Nanobody design against a Sphingomonas CAP domain-containing protein

The starting design is a 123-residue nanobody that lays its CDR3 loop along a strand of the target, a CAP domain-containing protein from Sphingomonas. All structures here are computer predictions, and the outcomes are calculated from their interfaces rather than measured.

Target sequence: MLARSARDWARYLARTGKFEHSPDSPWWSGPEGENLWAGTVNYYQPEAMVGLWASEKRAYKAGVFPNNSRTGRVEDVGHYTQLIWEKTGAVGCALERGRNEDFLVCRYTQAGNVLGERPI

Starting nanobody: QVQLVESGGGLAKPGGSLRLSCVATGTLSDYRIMGWYRQAPGKDRELVAEISSDGRTNYADSVKGRFTISRDDAKNAVYLQMSDLKSEDTAVYYCNIQLFRRGRFGLRANVYWGQGTRVTVSS

Here is the predicted structure of the unmutated complex.
């Protein structure tokens, strides 16, 4: 179910070339969490894509979401906070190829990045 | 759009030195990785060296201790100082740039390549 919802959104991004969160998973307010990646077609492997999300750990500080970034910008850590979100129990991902970019979408339940909660 | 212009290739003797230069023009992100790849005839393109915006470097094992990558942020340039050249270093050398952007919509990474500069090492 998560993999299908991830695939549907990844196909939309690939078809349109747009780069935006799903209406079903607006950033930190949707029923499913969502991490997005876009990048030059055939250049990055999925492991590298996820690794770049995880690399946000460098800027991460413990605390109450969205106050988890040493840089003051939640965008610098928001993929990482979803990755580590304790209450999240399931993930589903899809990778789809667009014209110029590959698109990776991962969906999470229970959704992470909830305002006023700690990731862990 | 981004364009990369390489220079500095040519003919060298074994044990010699060359310095490659690459200048990027266009719209660049604050965080980026610039680097050099090479491709010898009949072989796959391989990483030679790369340098990130924070100054971290990565070198292929085959060139460690012989090649040095550096950057000049004011010129949006990257350089490869090649020393102790060997016949195995003969290849077309390509500059590349990876531009990274984080935002509300996710992480986006785009890659651009130069046209290449030929390096030939022969006795």
């Amino acid at each position: 179910m998560l993999a299908r919802s991830a695939r549907d959104w990844a196909r939309y991004l690939a078809r349109t070339g747009k780069f935006e969160h799903s209406p079903d998973s607006p950033w930190w307010s949707g029923p499913e969490g969502e991490n997005l990646w876009a990048g030059t077609v055939n250049y990055y492997q999925p492991e590298a894509m996820v690794g770049l999300w995880a690399s946000e750990k460098r800027a991460y500080k413990a605390g109450v979401f969205p106050n988890n970034s040493r840089t003051g910008r939640v965008e610098d850590v928001g993929h990482y906070t979803q990755l580590i979100w304790e209450k999240t129990g399931a993930v589903g991902c899809a990778l789809e190829r667009g014209r110029n970019e590959d698109f990776l979408v991962c969906r999470y339940t229970q959704a992470g990045n909830v305002l006023g909660e700690r990731p862990i | 759009q981004v364009q990369l212009v390489e220079s500095g290739g040519g003919l060298a003797k074994p044990g010699g030195s060359l310095r490659l230069s690459c200048v990027a023009t266009g719209t660049l992100s604050d965080y980026r990785i610039m680097g050099w790849y090479r491709q010898a005839p009949g072989k796959d393109r391989e990483l030679v060296a790369e340098i990130s915006s924070d100054g971290r470097t990565n070198y292929a094992d085959s060139v460690k201790g012989r090649f040095t990558i550096s950057r000049d942020d004011a010129k949006n340039a990257v350089y490869l100082q090649m020393s102790d050249l060997k016949s195995e270093d003969t290849a077309v050398y390509y500059c590349n740039i990876q531009l990274f952007r984080r935002g509300r919509f996710g992480l986006r990474a785009n890659v651009y390549w130069g046209q290449g500069t030929r390096v030939t090492v022969s006795s």

Numbering runs sequentially along each chain, without an antibody scheme. Binder residues Leu107, Ala109 and Val111 form backbone hydrogen bonds with the target strand from Leu36 to Thr40. Binder Arg102 and Arg108 form salt bridges with target Glu56 and Glu101, while the framework meets target Tyr43. All mutations are in the binder, and each trial is compared with the working design, the best so far.

1. Q: What does Arg56→Trp/Gly106→Asp do? Arg56 in CDR2 sits near the like-charged target Arg58, and Gly106 in CDR3 grazes target Phe19, Leu36 and His79.
A: The modelled interaction gets far weaker, and no reliable pose emerges. Aspartate may be hard to fit where glycine lay against the target, but the bulky tryptophan could also be responsible.

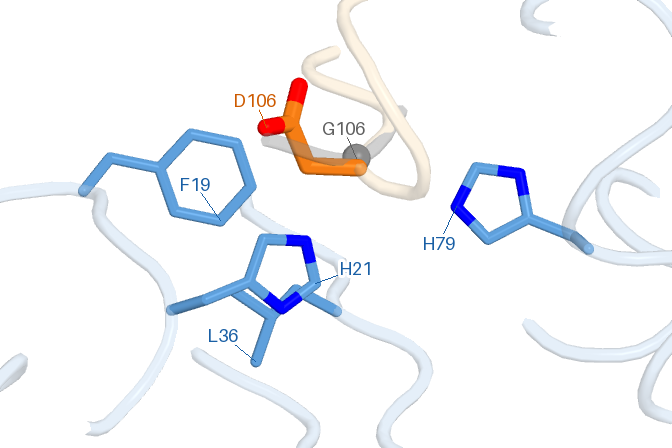
Gly106→Asp beside target Phe19, His21, Leu36 and His79, with the old residue gray, the new orange and the target blue. Throughout, dashed lines are the polar contacts of just the one model drawn; the discussion ignores those that don't recur across predictions.

2. Q: How does Arg56→Lys/Leu107→Gly fare? Arg56 neighbours target Arg58, while Leu107 rests against target Trp37 and Leu52 and pairs with the backbone of Leu36 and Ala38.
A: The variant is far less likely to bind, by the model, and cannot be placed with confidence. Since lysine preserves the charge, the likelier cause is glycine, which removes a hydrophobic side chain and loosens the backbone.

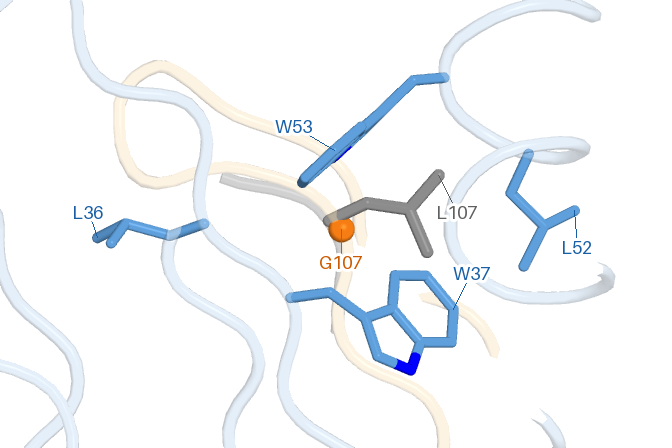
Leu107→Gly with target Leu36, Trp37, Leu52 and Trp53.

3. Q: What follows from Phe105→Glu/Val111→Ala in CDR3? Phe105 lies against target Phe19 and Glu20, and Val111 against target Thr40, Tyr43 and Tyr44.
A: The modelled interaction gets stronger, and both mutations enter the working design. Glu105 keeps those contacts and adds a backbone hydrogen bond to target His21. Ala111 retains its backbone bond to Thr40 but packs only against Tyr43. Binder Arg102 gains a backbone bond to target Arg73, while binder Tyr37 loses its bond to Tyr43. The loop may seat better, though this trial cannot divide the credit.

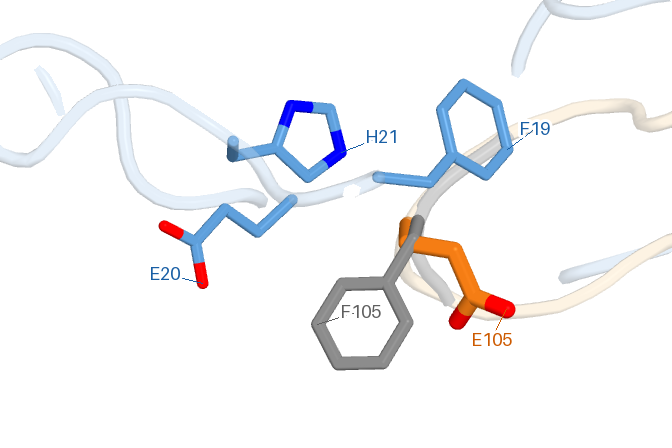
Phe105→Glu with target Phe19, Glu20 and His21.

4. Q: What about Arg108→Ser/Ala109→Asp? Arg108 touches target Phe19 and Ala38 and pairs with Glu101. Ala109 sits against target Trp37 and Tyr44.
A: The pair is expected to hurt greatly, and the model finds no dependable pose. Losing a salt bridge and pushing a charge against aromatic rings are both plausible causes.

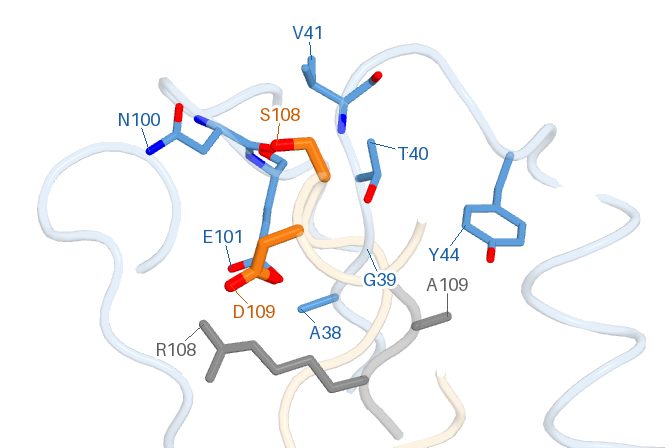
Arg108→Ser/Ala109→Asp laid onto the earlier pose, near target Ala38, Thr40, Tyr44 and Glu101.

5. Q: What does Leu107→Thr/Ala109→Val do along the paired strand? Leu107 now contacts target Trp37, Leu52 and Trp53, and Ala109 contacts Trp37 and Tyr44.
A: The modelled interaction gets weaker. Strand pairing survives and Val109 keeps alanine's partners, but Thr107 misses Trp53. The loop's backbone trades bonds to target His21 and Arg73 for bonds to His79 and Leu36. Reduced hydrophobic packing may be the cost, although either mutation could shift the loop.

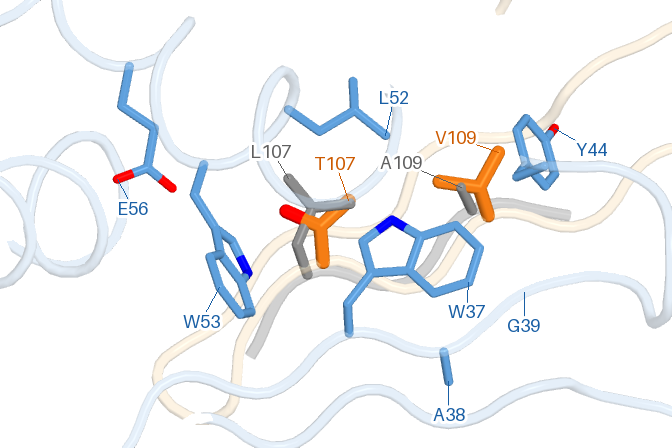
Leu107→Thr/Ala109→Val with target Trp37, Tyr44, Leu52 and Trp53.

6. Q: How does Asp30→Ser fare? Asp30, in CDR1, makes no lasting contact with the target.
A: The modelled interaction is about unchanged, so the working design keeps Asp30. Serine also finds no steady partner, which probably explains the indifference.

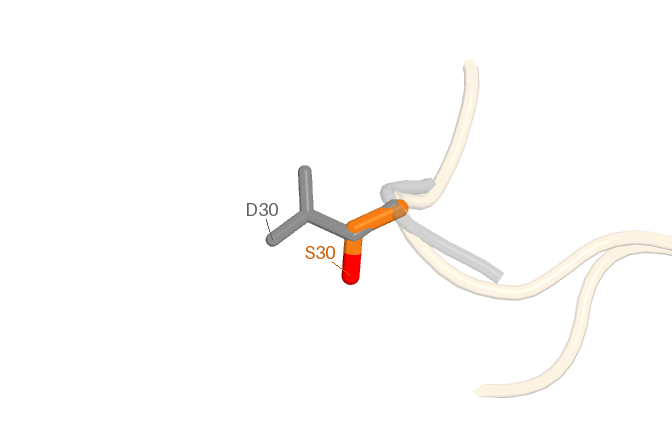
Asp30→Ser, with no target residue near enough to draw.

7. Q: What comes of Arg32→Asn/Asn110→His? Arg32 in CDR1 has no consistent target contact, while Asn110 in CDR3 hydrogen-bonds to target Glu101.
A: The pair is expected to help, and both are carried forward. His110 keeps the Glu101 bond, Asn32 stays out of steady contact, and binder Arg104 gains a salt bridge to target Glu75. Histidine may fit better, or removing Arg32 may influence the loop indirectly; the effects cannot be separated.

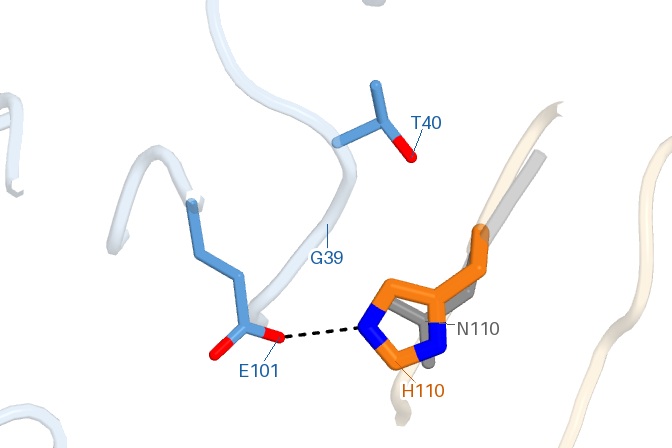
Asn110→His with target Gly39, Thr40 and Glu101.

8. Q: What does Asp54→Pro/Ala109→Pro do? Asp54 in CDR2 brushes target Arg58. Ala109, beside target Trp37 and Tyr44, bonds to the backbone of Ala38 and Thr40.
A: By the model, binding becomes far less likely. Pro54 has no steady contact. Pro109 adds packing against target Gly39 and Leu52 but loses the Ala38 bond, and binder Phe100 leaves Leu52. Proline lacks a backbone amide hydrogen, so broken strand pairing is a likely cause, though Pro54 may contribute.

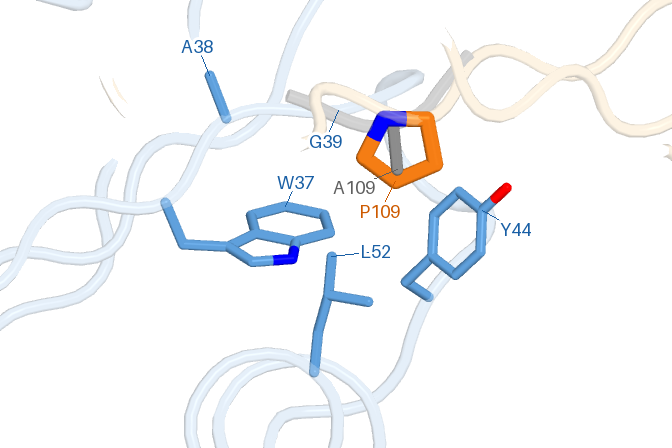
Ala109→Pro with target Trp37, Ala38, Gly39, Tyr44 and Leu52.

9. Q: What about Ala111→Leu? Ala111 touches target Tyr43 and bonds through its backbone to Thr40.
A: This mutation is expected to hurt. Leucine adds packing against Thr40, and binder Tyr37 regains its bond to Tyr43, but binder Asn96 and Trp113 both lose hold of that tyrosine. The longer side chain probably disturbs the arrangement around the ring.

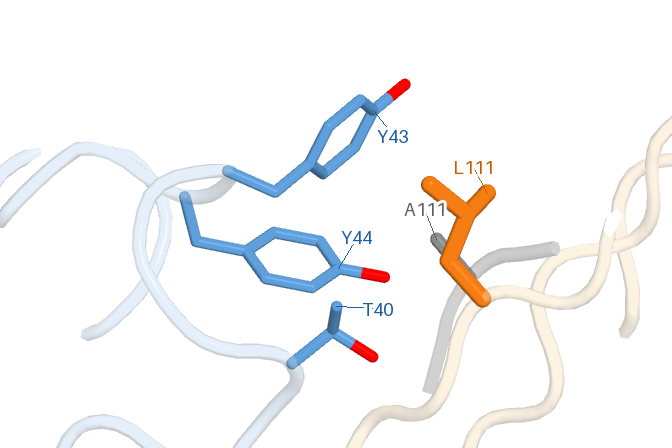
Ala111→Leu with target Thr40, Tyr43 and Tyr44.

10. Q: What does Asp30→Ser do now that the binder has Asn32 nearby? Asp30 still lacks a steady target partner.
A: The design is about as likely to bind as before, by the model. Ser30 makes no lasting contact either and is not kept.

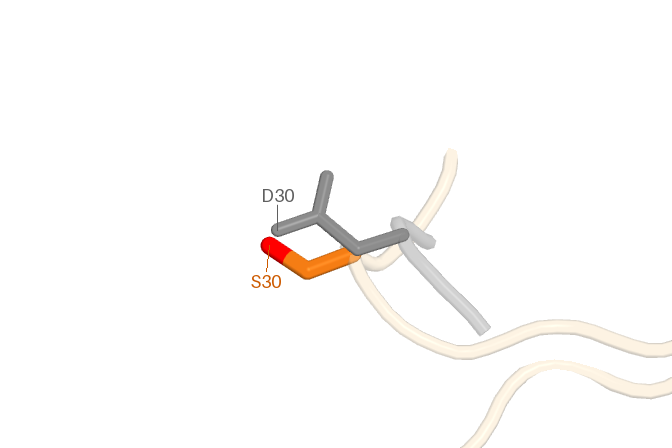
Asp30→Ser, with no target residue within drawing range.

11. Q: How does Phe100→Gly fare? The ring of Phe100, in CDR3, leans on Leu52 in a target helix.
A: The modelled interaction gets much weaker. Gly100 has no stable contact with the target. This single change suggests that the ring matters greatly, by covering Leu52, supporting the loop's shape, or both.

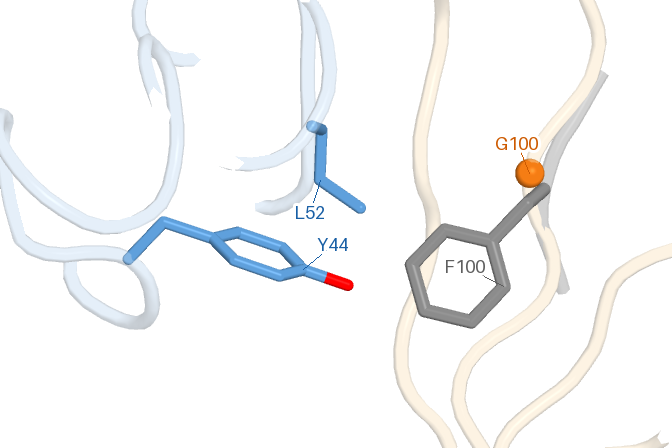
Phe100→Gly with target Tyr44 and Leu52.

12. Q: What follows from Gly103→Arg? Gly103, in CDR3, just reaches target Glu75.
A: Binding is less likely, by the model. Arg103 only skims target Glu75 and His79. Binder Arg104 loses its Glu75 salt bridge and its contact with target Trp28, and binder Leu107 parts from target Trp53. The loop may need glycine's small size or flexibility here.

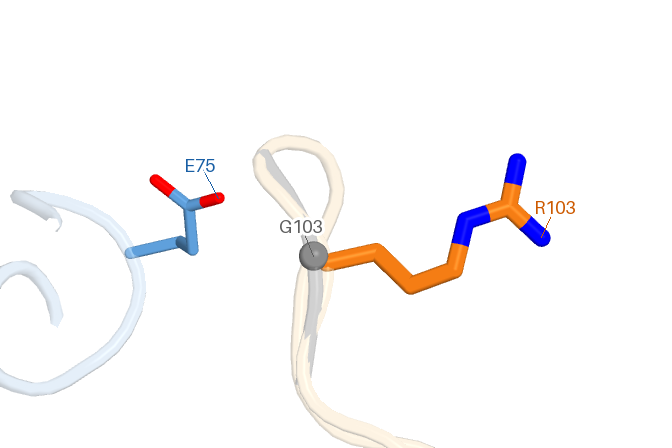
Gly103→Arg with target Glu75.

13. Q: What does Glu105→Phe do alone? Glu105 rests on target Phe19 and bonds through its backbone to His21.
A: Restoring phenylalanine is expected to hurt. It keeps both contacts and adds target Glu20, but binder Arg104 leaves target Trp27 and Trp28, and binder Arg102 loses its bond to the backbone of target Leu52. Glutamate forms no salt bridge here, so its advantage may lie in how the loop settles.

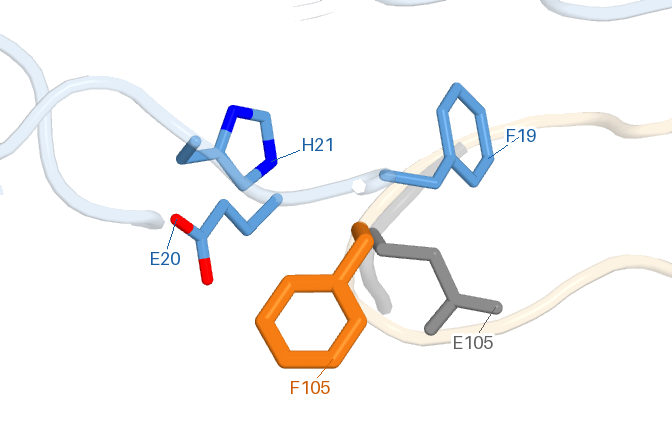
Glu105→Phe with target Phe19, Glu20 and His21.

14. Q: What about Tyr31→Asp? Tyr31, in CDR1, has no persistent target contact.
A: The variant is more likely to bind, by the model, and becomes the working design. Asp31 has no persistent contact either, so the contacts do not explain the gain.

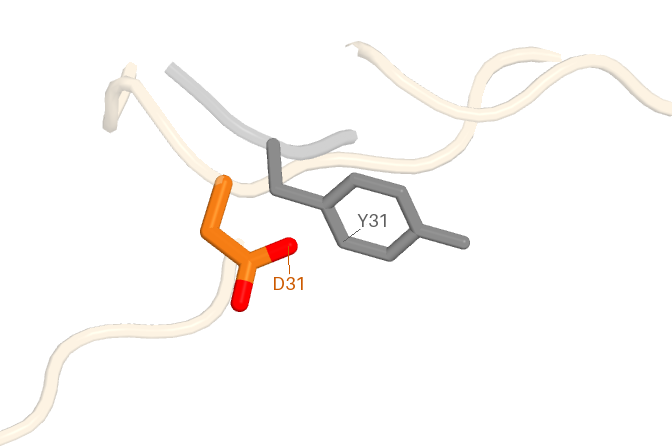
Tyr31→Asp, with no target residue close enough to show.

15. Q: How does Gln98→Tyr fare? Gln98, in CDR3, lies against target Tyr43 and Tyr44 and hydrogen-bonds to Tyr44.
A: The modelled interaction gets far weaker. Tyr98 touches both rings but bonds to Tyr43 instead, and binder Asn96 loses its own Tyr43 bond. The larger side chain seems to upset a polar network that glutamine fits.

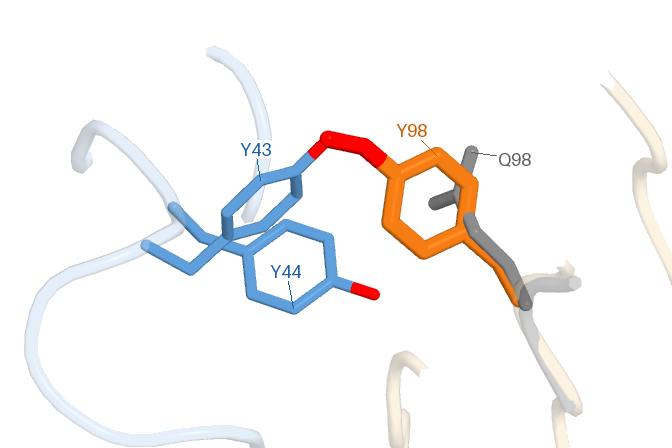
Gln98→Tyr with target Tyr43 and Tyr44.

16. Q: What comes of Glu105→Phe/His110→Asn? Glu105 contacts target Phe19 and His21, while His110 rests on target Gly39 and bonds to Glu101.
A: Together they are expected to hurt. Phe105 touches target Phe19 and Glu20 but loses the His21 bond, and Asn110 keeps Glu101 but loses Gly39. Phenylalanine was already unfavorable alone, so asparagine's share is uncertain.

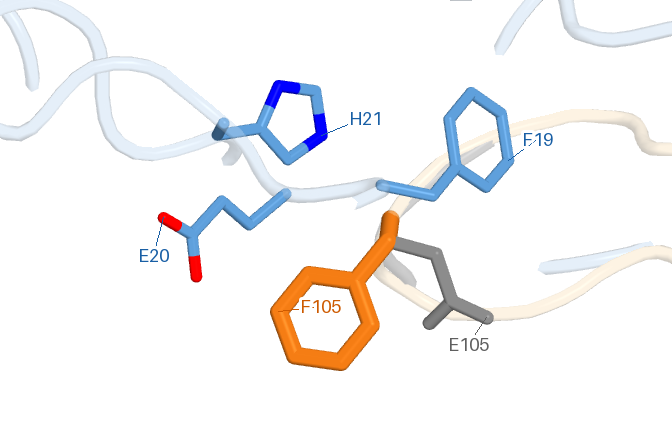
Glu105→Phe beside target Phe19, Glu20 and His21.

17. Q: What does Asn96→Thr/Phe100→Tyr do in CDR3? Asn96 hydrogen-bonds to target Tyr43, and Phe100 covers target Leu52.
A: The modelled interaction gets weaker. Tyr100 still covers Leu52, but Thr96 has no steady partner, and binder Arg104 loses target Trp28. The missing Tyr43 bond is a plausible cause, though tyrosine's added hydroxyl may also matter.

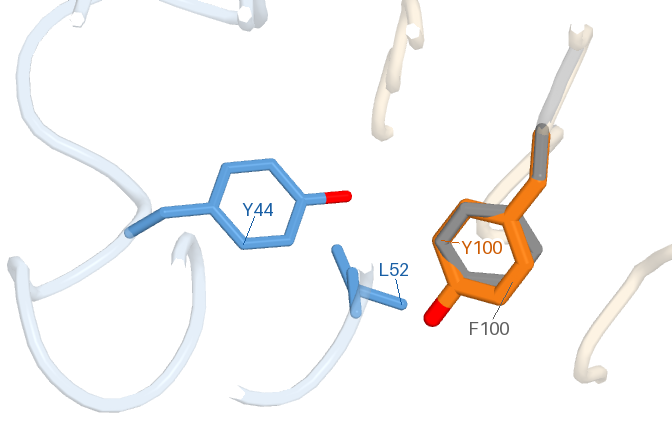
Phe100→Tyr with target Tyr44 and Leu52.

18. Q: What about Glu105→Met/His110→Gln? Glu105 meets target Phe19 and His21, and His110 meets target Gly39 and Glu101.
A: The model makes this variant less likely to bind. Met105 lies against target Phe19 and Glu20 without the His21 bond. Gln110 gives up Gly39 and Glu101 and merely brushes target Thr40 and Tyr44. Losses at either position could account for the decline.

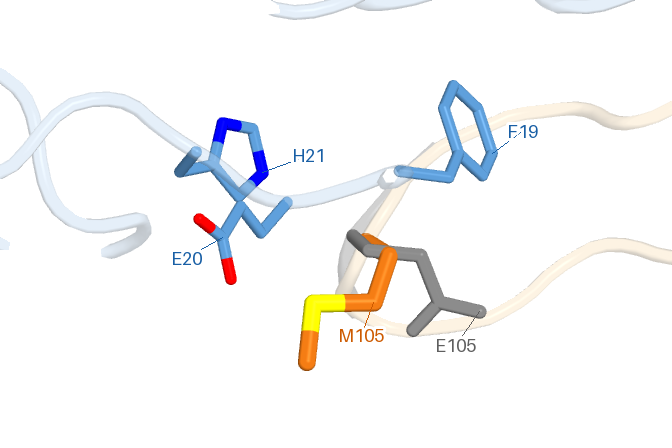
Glu105→Met with target Phe19, Glu20 and His21.

The best design overall comes from trial 14 and carries Tyr31→Asp/Arg32→Asn/Phe105→Glu/Asn110→His/Val111→Ala. Its modelled interaction is far stronger than the starting design's, and its interface is predicted with confidence.

Final nanobody: QVQLVESGGGLAKPGGSLRLSCVATGTLSDDNIMGWYRQAPGKDRELVAEISSDGRTNYADSVKGRFTISRDDAKNAVYLQMSDLKSEDTAVYYCNIQLFRRGREGLRAHAYWGQGTRVTVSS

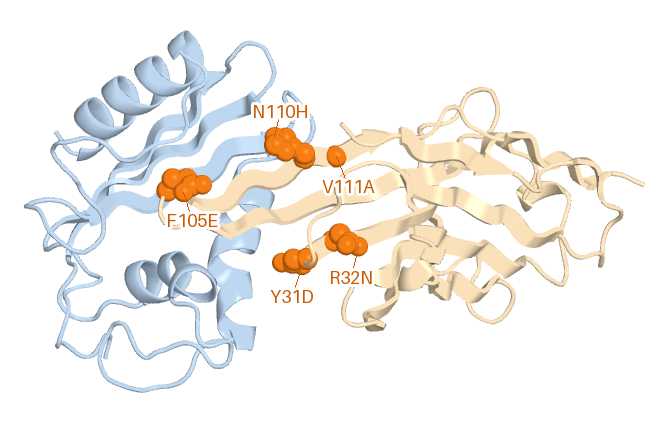
The final complex, with the target pale blue, the binder pale orange and side chains that differ from the start as orange spheres.

Against this target, the predictions favor a CDR3 whose backbone bonds to the Leu36 to Thr40 strand through binder positions 107, 109 and 111. Leucine at 107 reaches target Trp37, Leu52 and Trp53, while small alanines suit 109 and 111. Binder Phe100 supplies a ring over Leu52, and the amides of Asn96 and Gln98 bond to target Tyr43 and Tyr44, with framework Trp113 alongside.

Around that core, the favored binder has arginines at 102, 104 and 108 facing target Glu56, Glu75 and Glu101, and a histidine at 110 that also bonds to Glu101. The predictions prefer glutamate to phenylalanine at binder position 105 and, for unexplained reasons, aspartate to tyrosine at 31. They argue against removing the ring at 100, and against tyrosine at 98, arginine at 103 or leucine at 111. Paired mutations also caution, less directly, against shrinking Leu107, placing aspartate at 106 or 109, and interrupting the strand pairing with proline.